A valine on one strand of the target offers a binder both a hydrophobic side chain to cover and a backbone to pair with. The target is a putative quinol monooxygenase from Rheinheimera, and the binder is an antibody Fv. All structures and binding effects here are computed, and none is measured in an experiment.

Target sequence: MLTLVAEIVAEPGVAKQLKPLLEQLVGLTRKEYGCISYELYQESETHFLMFEEWLDQAALDKHMASVHFAEFNAAATQSNLLQQVKIRYLSRLN

Starting design: VH: QVQLVQSGAEVKKPGSSVKVSCKASGYGSTIRNIHWVRQAPGQGLEWIGYIFPSLGKIEYNQNFKDKATITADESTNTAYMELSSLRSEDTAFYFCARGIHALQYWGQGTTVTVSS VL: DIQLTQSPSSLSASVGDRVTMSCKSSQSLSYGGGPSLDLAWYQQKPGKAPKLLIYWLSVLQSGVPSRFSGSGSGTDFTLTISSLQPEDIATYYCHQDYDGYTFGGGTKLEIK

Backbone model:
């Protein structure tokens, strides 16, 4: 099982545009066979976190190649919504 | 679409300094993260450092801490890199770059030539 | 610092060939057996700025032909061109941002 957090830094003032796109991504990603958890959190107006658990590397690779992942990235880029996305990997302790 | 436009080529004498600019223009032109990358003639790419003003972050490659100073002016969407105490080994192409996941957008490069 | 070693330093192949090149890190780009997503590949043609090909190990940047693919884990990473085209003549660099920021030394790709 793979556990990770995506740290998402948005542009100021775009939360109204970004949140629906992230929620759509969550809904479609949760339908993927190897998606164990895919949970969206907001830390501040501009800082979002996606907590993710994947069955294995193959499941994560399939997600990264998915149409809905590509569509989210295209929409966020075209509308200039994001400043940075950083992935952090976690080891589960229990 | 973001375009990164760098200042023009510089010819400098040893011991002097140079300041290279990188202006973000076009759609999405606000300053975010700006990285600086060096490429000596016939050599590979070498990361110098970055600035991310909205996060209050500046980081340097250890090899460039005493050579390069990176700054930004958010009001003009321009990042700067100053190279001090120039030596012939500082002759290179210098690129600025940025992106969300990786370095998606690159400036055209600035040639800095240090010769006596 | 994490060092990236690319091999071979130069490579010659024919149009239509499957081409692979290697990037090896001095330490794992993951903790505790987790995913190694902090690897990117760049293409650079003479006199031009580098161009992003692949980020997060295997995700194609918009506009990059599907003949390019990336794979790997831990310390060993590979860029593959499934059918070499004449326009793929370039130098290829891997880059990591797991801990610090490091480019590999590059692999120069030429057509026979």
């Amino acid at each position: 099982m793979l556990t990770l957090v995506a740290e998402i830094v948005a542009e100021p003032g775009v939360a109204k545009q970004l949140k629906p796109l992230l929620e759509q991504l969550v809904g479609l990603t949760r339908k993927e066979y190897g998606c164990i958890s895919y949970e969206l959190y907001q830390e501040s107006e501009t800082h979002f976190l996606m907590f993710e658990e994947w069955l294995d590397q193959a499941a994560l690779d399939k997600h990264m190649a998915s149409v809905h992942f590509a569509e989210f990235n295209a929409a966020a880029t075209q509308s200039n919504l994001l400043q940075q996305v950083k992935i952090r990997y976690l080891s589960r302790l229990n | 679409q973001v375009q990164l436009v760098q200042s023009g080529a510089e010819v400098k004498k040893p011991g002097s300094s140079v300041k290279v600019s990188c202006k973000a223009s076009g759609y999405g032109s606000t300053i975010r993260n700006i990285h600086w990358v060096r490429q000596a003639p016939g050599q590979g790419l070498e990361w110098i450092g970055y600035i991310f003003p909205s996060l209050g972050k500046i980081e340097y490659n250890q090899n460039f801490k005493d050579k390069a100073t990176i700054t930004a002016d958010e009001s003009t969407n321009t990042a700067y890199m100053e190279l001090s105490s120039l030596r012939s080994e500082d002759t290179a192409f210098y690129f600025c770059a940025r992106g969300i996941h990786a370095l998606q957008y690159w400036g055209q490069g600035t040639t800095v030539t240090v010769s006596s | 610092d994490i060092q990236l070693t690319q091999s071979p330093s130069s490579l010659s192949a024919s149009v239509g060939d499957r081409v692979t090149m290697s990037c090896k890190s001095s330490q794992s780009l993951s903790y505790g057996g987790g995913p190694s997503l902090d690897l990117a590949w760049y293409q650079q043609k003479p006199g031009k700025a580098p161009k992003l090909l692949i980020y997060w190990l295997s995700v194609l940047q918009s506009g990059v032909p599907s003949r390019f693919s990336g794979s790997g884990s831990g310390t060993d990473f590979t860029l593959t061109i499934s059918s070499l085209q004449p326009e793929d003549i370039a130098t290829y660099y891997c880059h990591q941002d797991y801990d610090g920021y490091t480019f590999g030394g590059g692999t120069k790709l030429e057509i026979k």

Binder residues are marked HC (heavy chain) or LC (light chain) and numbered sequentially along each chain; unmarked residues belong to the target. Each trial is compared with the parent sequence, meaning the best design so far.

## Trial 1: LC 56

Q: What does alanine in place of LC Trp56, in CDR-L2, do?

A: It is expected to reduce affinity greatly. The tryptophan covers a hydrophobic patch of Met64, Phe69, Val85 and Ile87. The variant has no reliable pose, but a methyl group is probably too small to replace the ring.

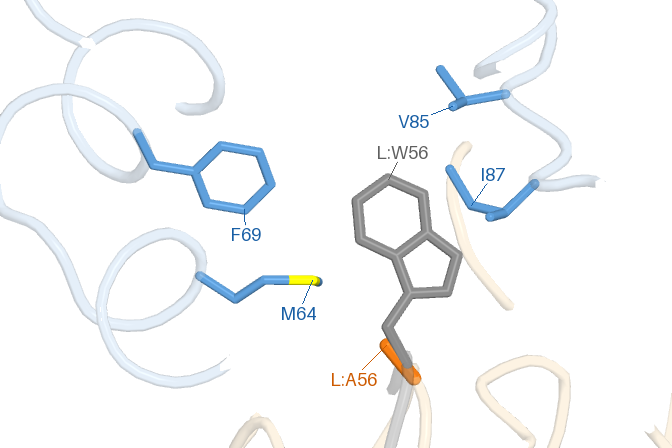
Alanine (orange) in place of LC Trp56 (gray), with target Met64, Phe69, Val85 and Ile87 (blue). Here and below, any dashes link polar atoms that lie close in one sampled model; the description keeps to bonds found in a majority of the models.

## Trial 2: HC 54

Q: How does glycine in place of HC Ser54, in CDR-H2, fare?

A: It is predicted to be very harmful. Serine hydrogen-bonds to Gln83, and the variant cannot be placed with confidence. Losing the hydroxyl, loosening the loop, or both may be responsible.

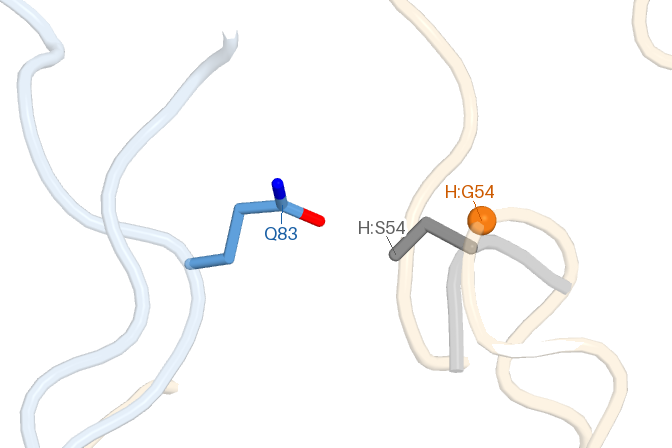
Glycine in place of HC Ser54, laid onto the parent's pose, with target Gln83.

## Trial 3: HC 101

Q: What follows from phenylalanine in place of HC His101, in CDR-H3?

A: The variant is expected to be a much stronger binder and becomes the parent sequence. Histidine rests against Val85; phenylalanine also reaches Asn73, while neighboring HC Ile100 gains Thr77 and Gln83. The larger, less polar ring probably fills the space between helix and strand better.

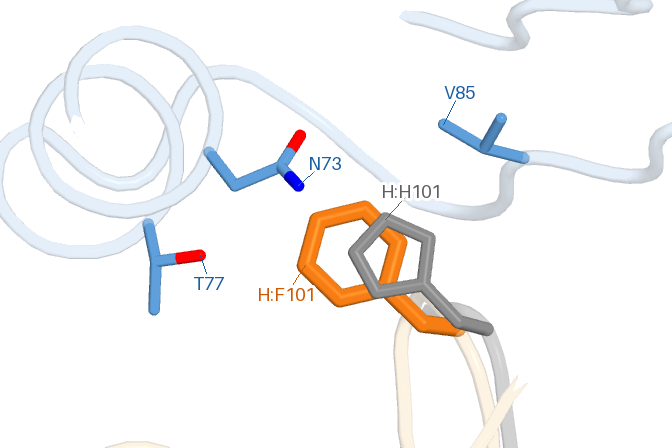
Phenylalanine in place of HC His101, with target Asn73, Thr77 and Val85.

## Trial 4: HC 33

Q: What about leucine in place of HC Asn33, in CDR-H1?

A: This is computed to be strongly unfavorable. Asparagine only grazes Gln83, and the variant's pose is uncertain, so the contacts do not explain the loss. The position may need a small polar group.

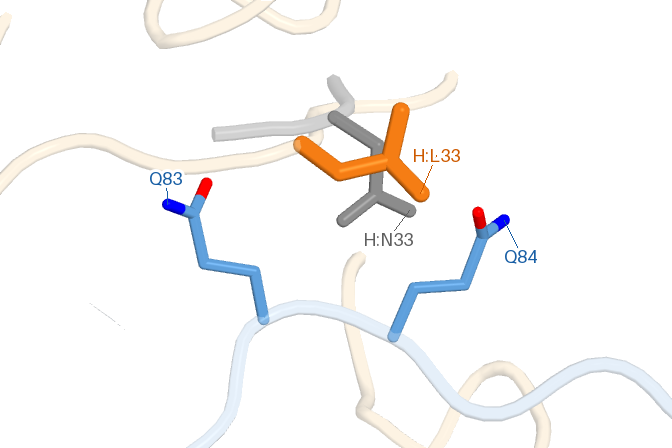
Leucine in place of HC Asn33, with target Gln83 and Gln84.

## Trial 5: HC 29 and 55, LC 31

Q: How do alanine in place of HC Ser29 (CDR-H1), glutamate in place of HC Leu55 (CDR-H2) and phenylalanine in place of LC Tyr31 (CDR-L1) fare together?

A: They are expected to enhance affinity greatly, and all are carried forward. HC Glu55 trades leucine's packing against Val9 for a hydrogen bond to His47, HC Ala29 newly brushes Asn80, and LC Phe31 stays against Ser91. Elsewhere, HC Arg98 gains a salt bridge to Glu11 and replaces HC Arg32 in bonding to Asn80. No single edit can take the credit.

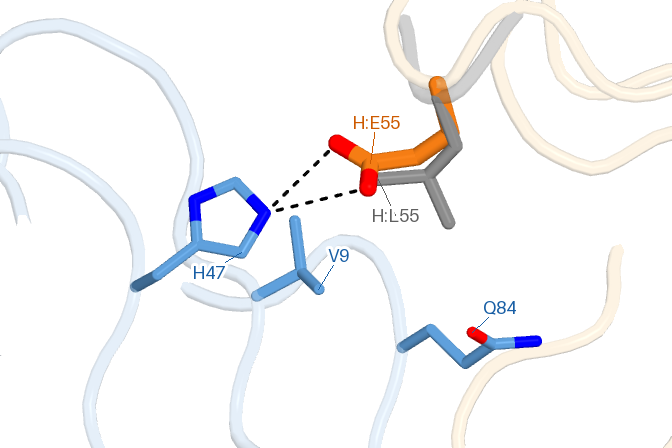
Glutamate in place of HC Leu55, with target Val9, His47 and Gln84.

## Trial 6: HC 52 and 55, LC 58

Q: What comes of leucine in place of HC Phe52 (CDR-H2), tyrosine in place of HC Glu55 and alanine in place of LC Ser58 (CDR-L2)?

A: A much weaker binder is expected. HC Leu52 keeps Gln83 but loses the ring's contact with Gln84. HC Tyr55 lies against Val9 and His47 without the hydrogen bond, and LC position 58 has no stable contact either way. HC Phe101 also loses Thr77 and Leu82, so the cause could be shared.

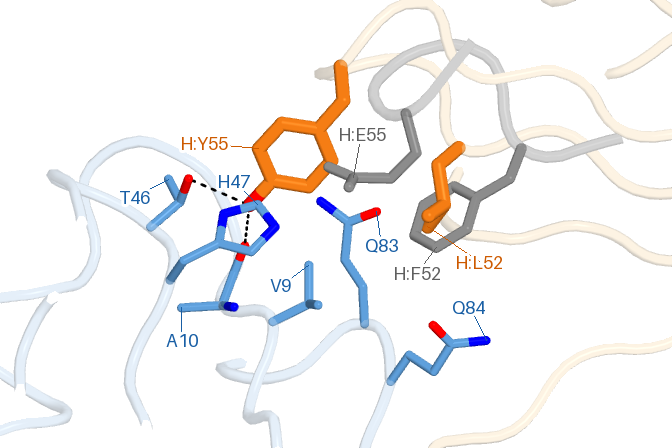
Tyrosine in place of HC Glu55 and leucine in place of HC Phe52, with target Val9, His47, Gln83 and Gln84.

## Trial 7: HC 52 and 100, LC 59

Q: What about tyrosine in place of HC Phe52, leucine in place of HC Ile100 (CDR-H3) and glutamate in place of LC Val59 (CDR-L2)?

A: The set is predicted to be very harmful, and no trustworthy pose emerges. In the parent sequence, HC Phe52 covers Gln83 and Gln84, HC Ile100 touches Leu82 and pairs backbones with Val85, and LC Val59 meets Met64 and Phe69. A charge beside that hydrophobic patch is a plausible cause, but it is not tested alone.

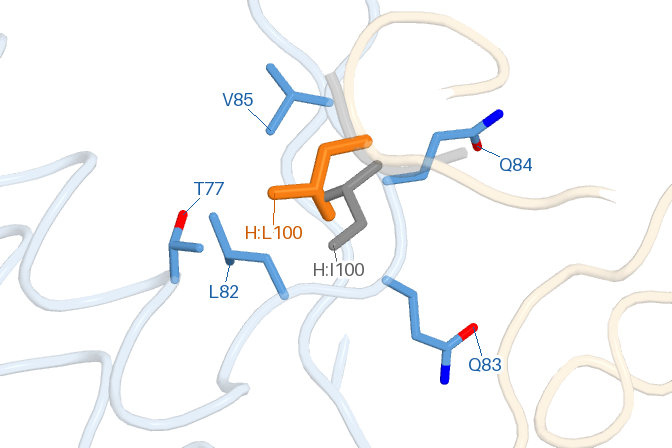
Leucine in place of HC Ile100, with target Thr77, Leu82 and Val85.

## Trial 8: HC 55, LC 34 and 56

Q: What do asparagine in place of HC Glu55, methionine in place of LC Gly34 (CDR-L1) and leucine in place of LC Trp56 do?

A: Together they are computed to be strongly unfavorable. HC Asn55 loses His47, while LC Met34 settles against Leu2 and Tyr89, where glycine only skims Tyr89. Of the tryptophan's patch, LC Leu56 keeps just Met64. Given trial 1, the missing ring is the likeliest cause.

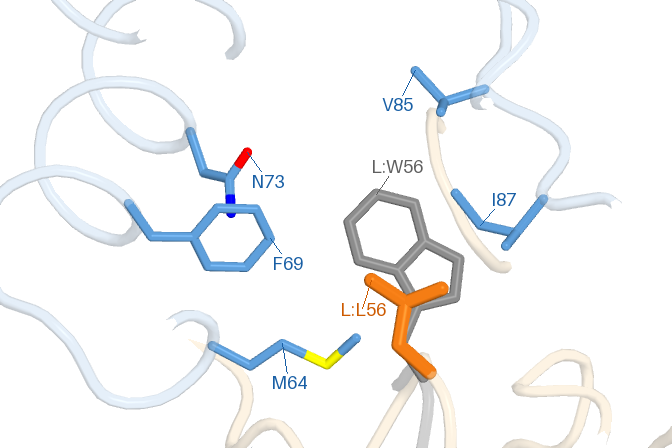
Leucine in place of LC Trp56, with target Met64, Phe69, Val85 and Ile87.

## Trial 9: HC 55

Q: How does aspartate in place of HC Glu55 compare?

A: It is predicted to be harmless, but the parent sequence stands. The shorter acid loses the hydrogen bond to His47 and finds no steady partner, which suggests that this bond contributes little.

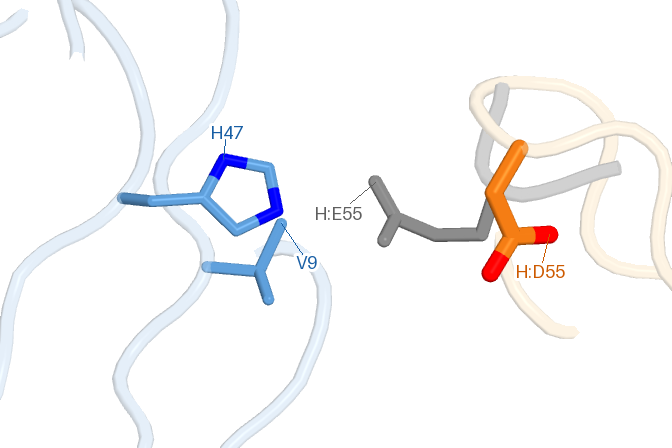
Aspartate in place of HC Glu55, with target Val9 and His47.

## Trial 10: LC 55

Q: What does serine in place of LC Tyr55, a framework residue, do?

A: It is expected to reduce affinity. Tyrosine hydrogen-bonds to Asn73, and serine's hydroxyl apparently cannot reach that far. HC Arg98 also loses Glu11 and Asn80, although HC Thr30 gains contacts.

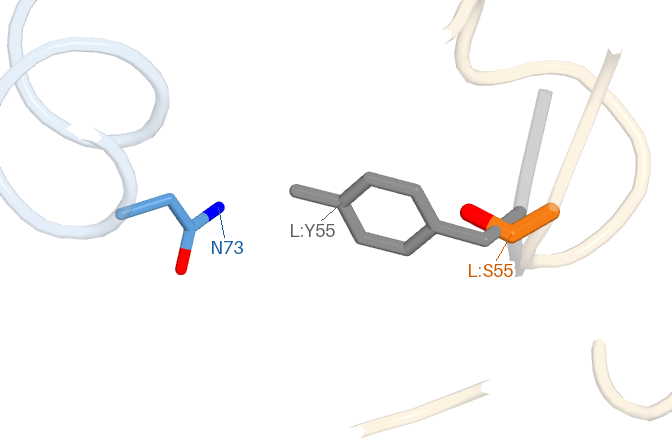
Serine in place of LC Tyr55, with target Asn73.

## Trial 11: HC 32 and 55, LC 37

Q: What follows from lysine in place of HC Arg32 (CDR-H1), asparagine in place of HC Glu55 and tyrosine in place of LC Leu37 (CDR-L1)?

A: The result is expected to be a far weaker binder. Lysine keeps the Glu11 salt bridge and adds bonds to Asn80 and the Leu82 backbone, but HC Arg98 loses Glu11 and Asn80. HC Asn55 lets go of His47. LC Tyr37 keeps Met64 and exchanges Leu4 and Ile87 for Leu60 and hydrogen bonds to Gln57 and Asp61. The new bonds may not repay what they displace, though the edits cannot be separated.

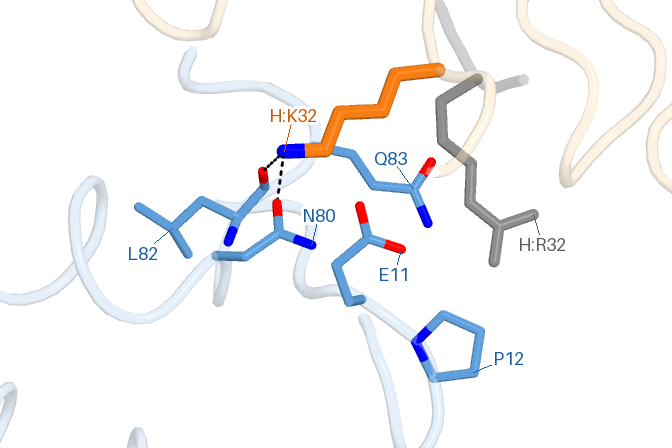
Lysine in place of HC Arg32, with target Glu11, Asn80 and Leu82.

## Trial 12: HC 32

Q: What about asparagine in place of HC Arg32?

A: It is predicted to be helpful and joins the parent sequence. Asparagine stays against Gln83 but gives up the salt bridge to Glu11, which still pairs with HC Arg98. The backbones of HC Gln1, HC Val2 and HC Thr30 gain bonds to Gln78, Asn80 and Glu11 respectively, while HC Gly28 and HC Arg98 lose theirs to Asn80. A smaller, neutral residue may let the loop settle better.

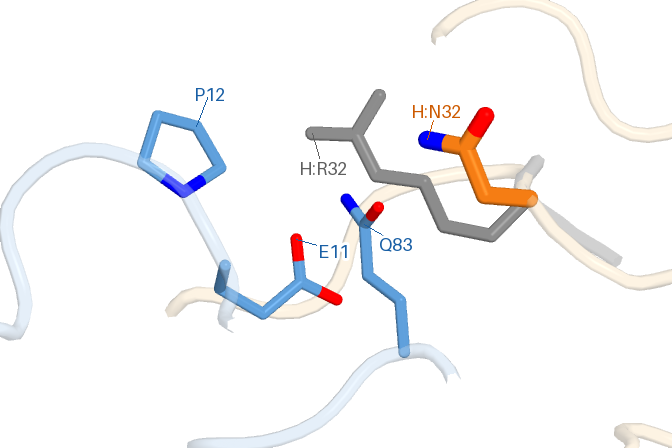
Asparagine in place of HC Arg32, with target Glu11, Pro12 and Gln83.

## Trial 13: LC 35

Q: How does arginine in place of LC Pro35, in CDR-L1, fare?

A: The edit is computed to be neutral and is not kept. Proline rests on Leu60 and Tyr89; arginine instead makes backbone hydrogen bonds to Gln57 and Tyr89 and a salt bridge to Asp61, while LC Phe31 leaves Ser91. Polar gains may simply offset lost packing.

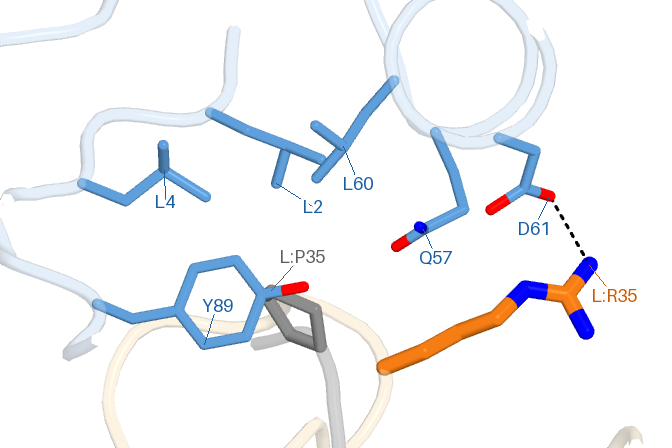
Arginine in place of LC Pro35, with target Gln57, Leu60, Asp61 and Tyr89.

## Trial 14: LC 101

Q: What does valine in place of LC Tyr101, in CDR-L3, do?

A: Affinity is expected to stay about level, and the parent sequence stands. Tyrosine hardly reaches Lys86 and valine makes no lasting contact, so there seems little to lose.

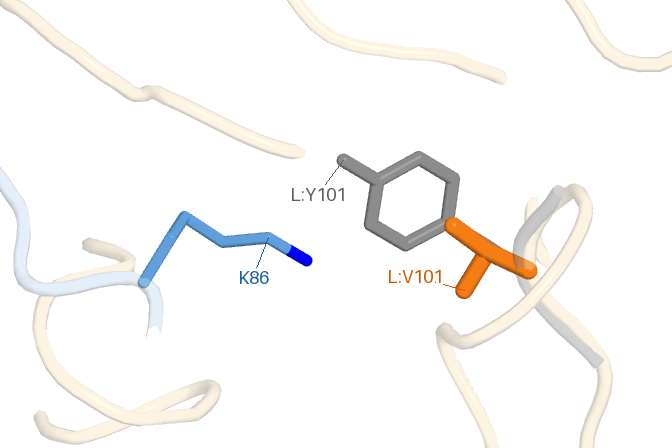
Valine in place of LC Tyr101, with target Lys86.

## Trial 15: HC 101

Q: What comes of valine in place of HC Phe101?

A: This is computed to be unfavorable. The ring now spans Asn73, Thr77, Leu82 and Val85, whereas valine, like the original histidine, reaches only Val85. Hydrophobicity without reach appears insufficient.

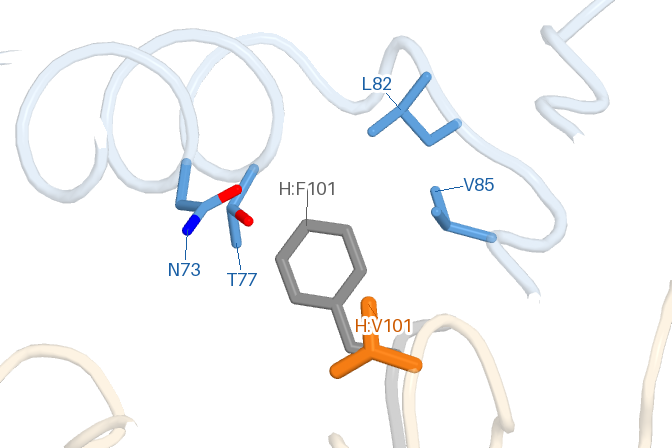
Valine in place of HC Phe101, with target Asn73, Thr77, Leu82 and Val85.

## Trial 16: HC 33

Q: How does phenylalanine in place of HC Asn33 compare?

A: It is expected to reduce affinity sharply. In this parent sequence, asparagine hydrogen-bonds to the Gln83 backbone. The ring instead presses on Val9, Gln83 and Gln84, and the backbone bonds gained in trial 12 disappear. Together with the leucine result, this suggests that nonpolar bulk fits poorly here.

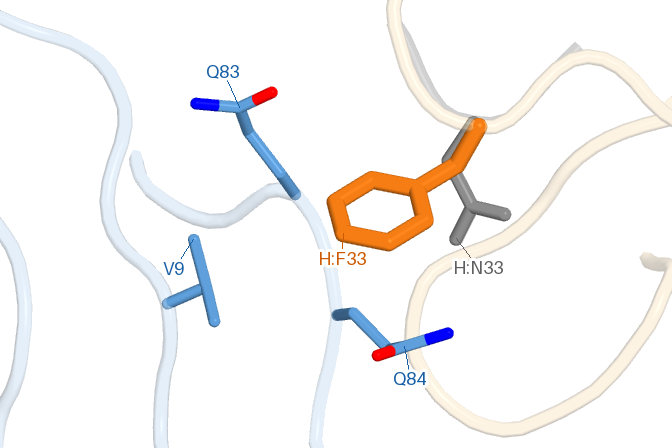
Phenylalanine in place of HC Asn33, with target Val9, Gln83 and Gln84.

## Trial 17: HC 100

Q: What about valine in place of HC Ile100?

A: It is predicted to be harmless, though it is not adopted. Valine loses Thr77 but keeps Leu82 and the backbone pairing with Val85, which probably matter more than isoleucine's extra carbon.

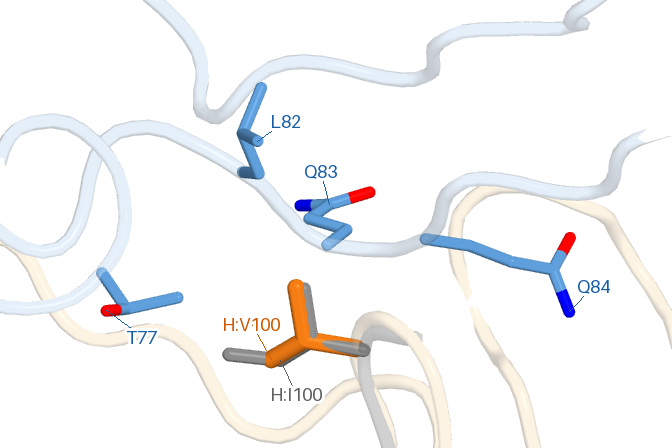
Valine in place of HC Ile100, with target Thr77, Leu82, Gln83 and Gln84.

## What the predictions favor

The best design comes from trial 12 and is expected to be a much stronger binder than the start. It carries HC Ala29, HC Asn32, HC Glu55, HC Phe101 and LC Phe31.

Final design: VH: QVQLVQSGAEVKKPGSSVKVSCKASGYGATINNIHWVRQAPGQGLEWIGYIFPSEGKIEYNQNFKDKATITADESTNTAYMELSSLRSEDTAFYFCARGIFALQYWGQGTTVTVSS VL: DIQLTQSPSSLSASVGDRVTMSCKSSQSLSFGGGPSLDLAWYQQKPGKAPKLLIYWLSVLQSGVPSRFSGSGSGTDFTLTISSLQPEDIATYYCHQDYDGYTFGGGTKLEIK

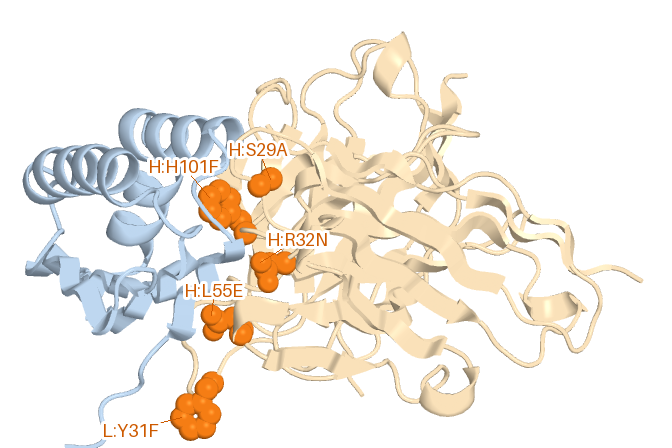
The final complex, with the target pale blue, the binder pale orange and side chains that differ from the start as orange spheres.

The predictions favor large aromatic side chains around Val85: LC Trp56 over Met64, Phe69 and Ile87, and HC Phe101 reaching Asn73, Thr77 and Leu82. At HC position 100, either isoleucine or valine supports backbone pairing with the target strand.

Around this core they favor well-placed polar groups: HC Ser54 and HC Asn33 at Gln83, and the long reach of LC Tyr55 to Asn73. With HC Arg98 pairing with Glu11, asparagine is preferred to arginine at HC position 32. HC position 55 and LC positions 35 and 101 each tolerate the single edit tried.

The predictions argue against shrinking LC Trp56, HC Phe101 or LC Tyr55, against glycine at HC position 54, and against nonpolar bulk at HC position 33. HC Phe52, LC Leu37 and LC Val59 change only within unfavorable combinations, so keeping these hydrophobic side chains is prudent, though less firmly supported.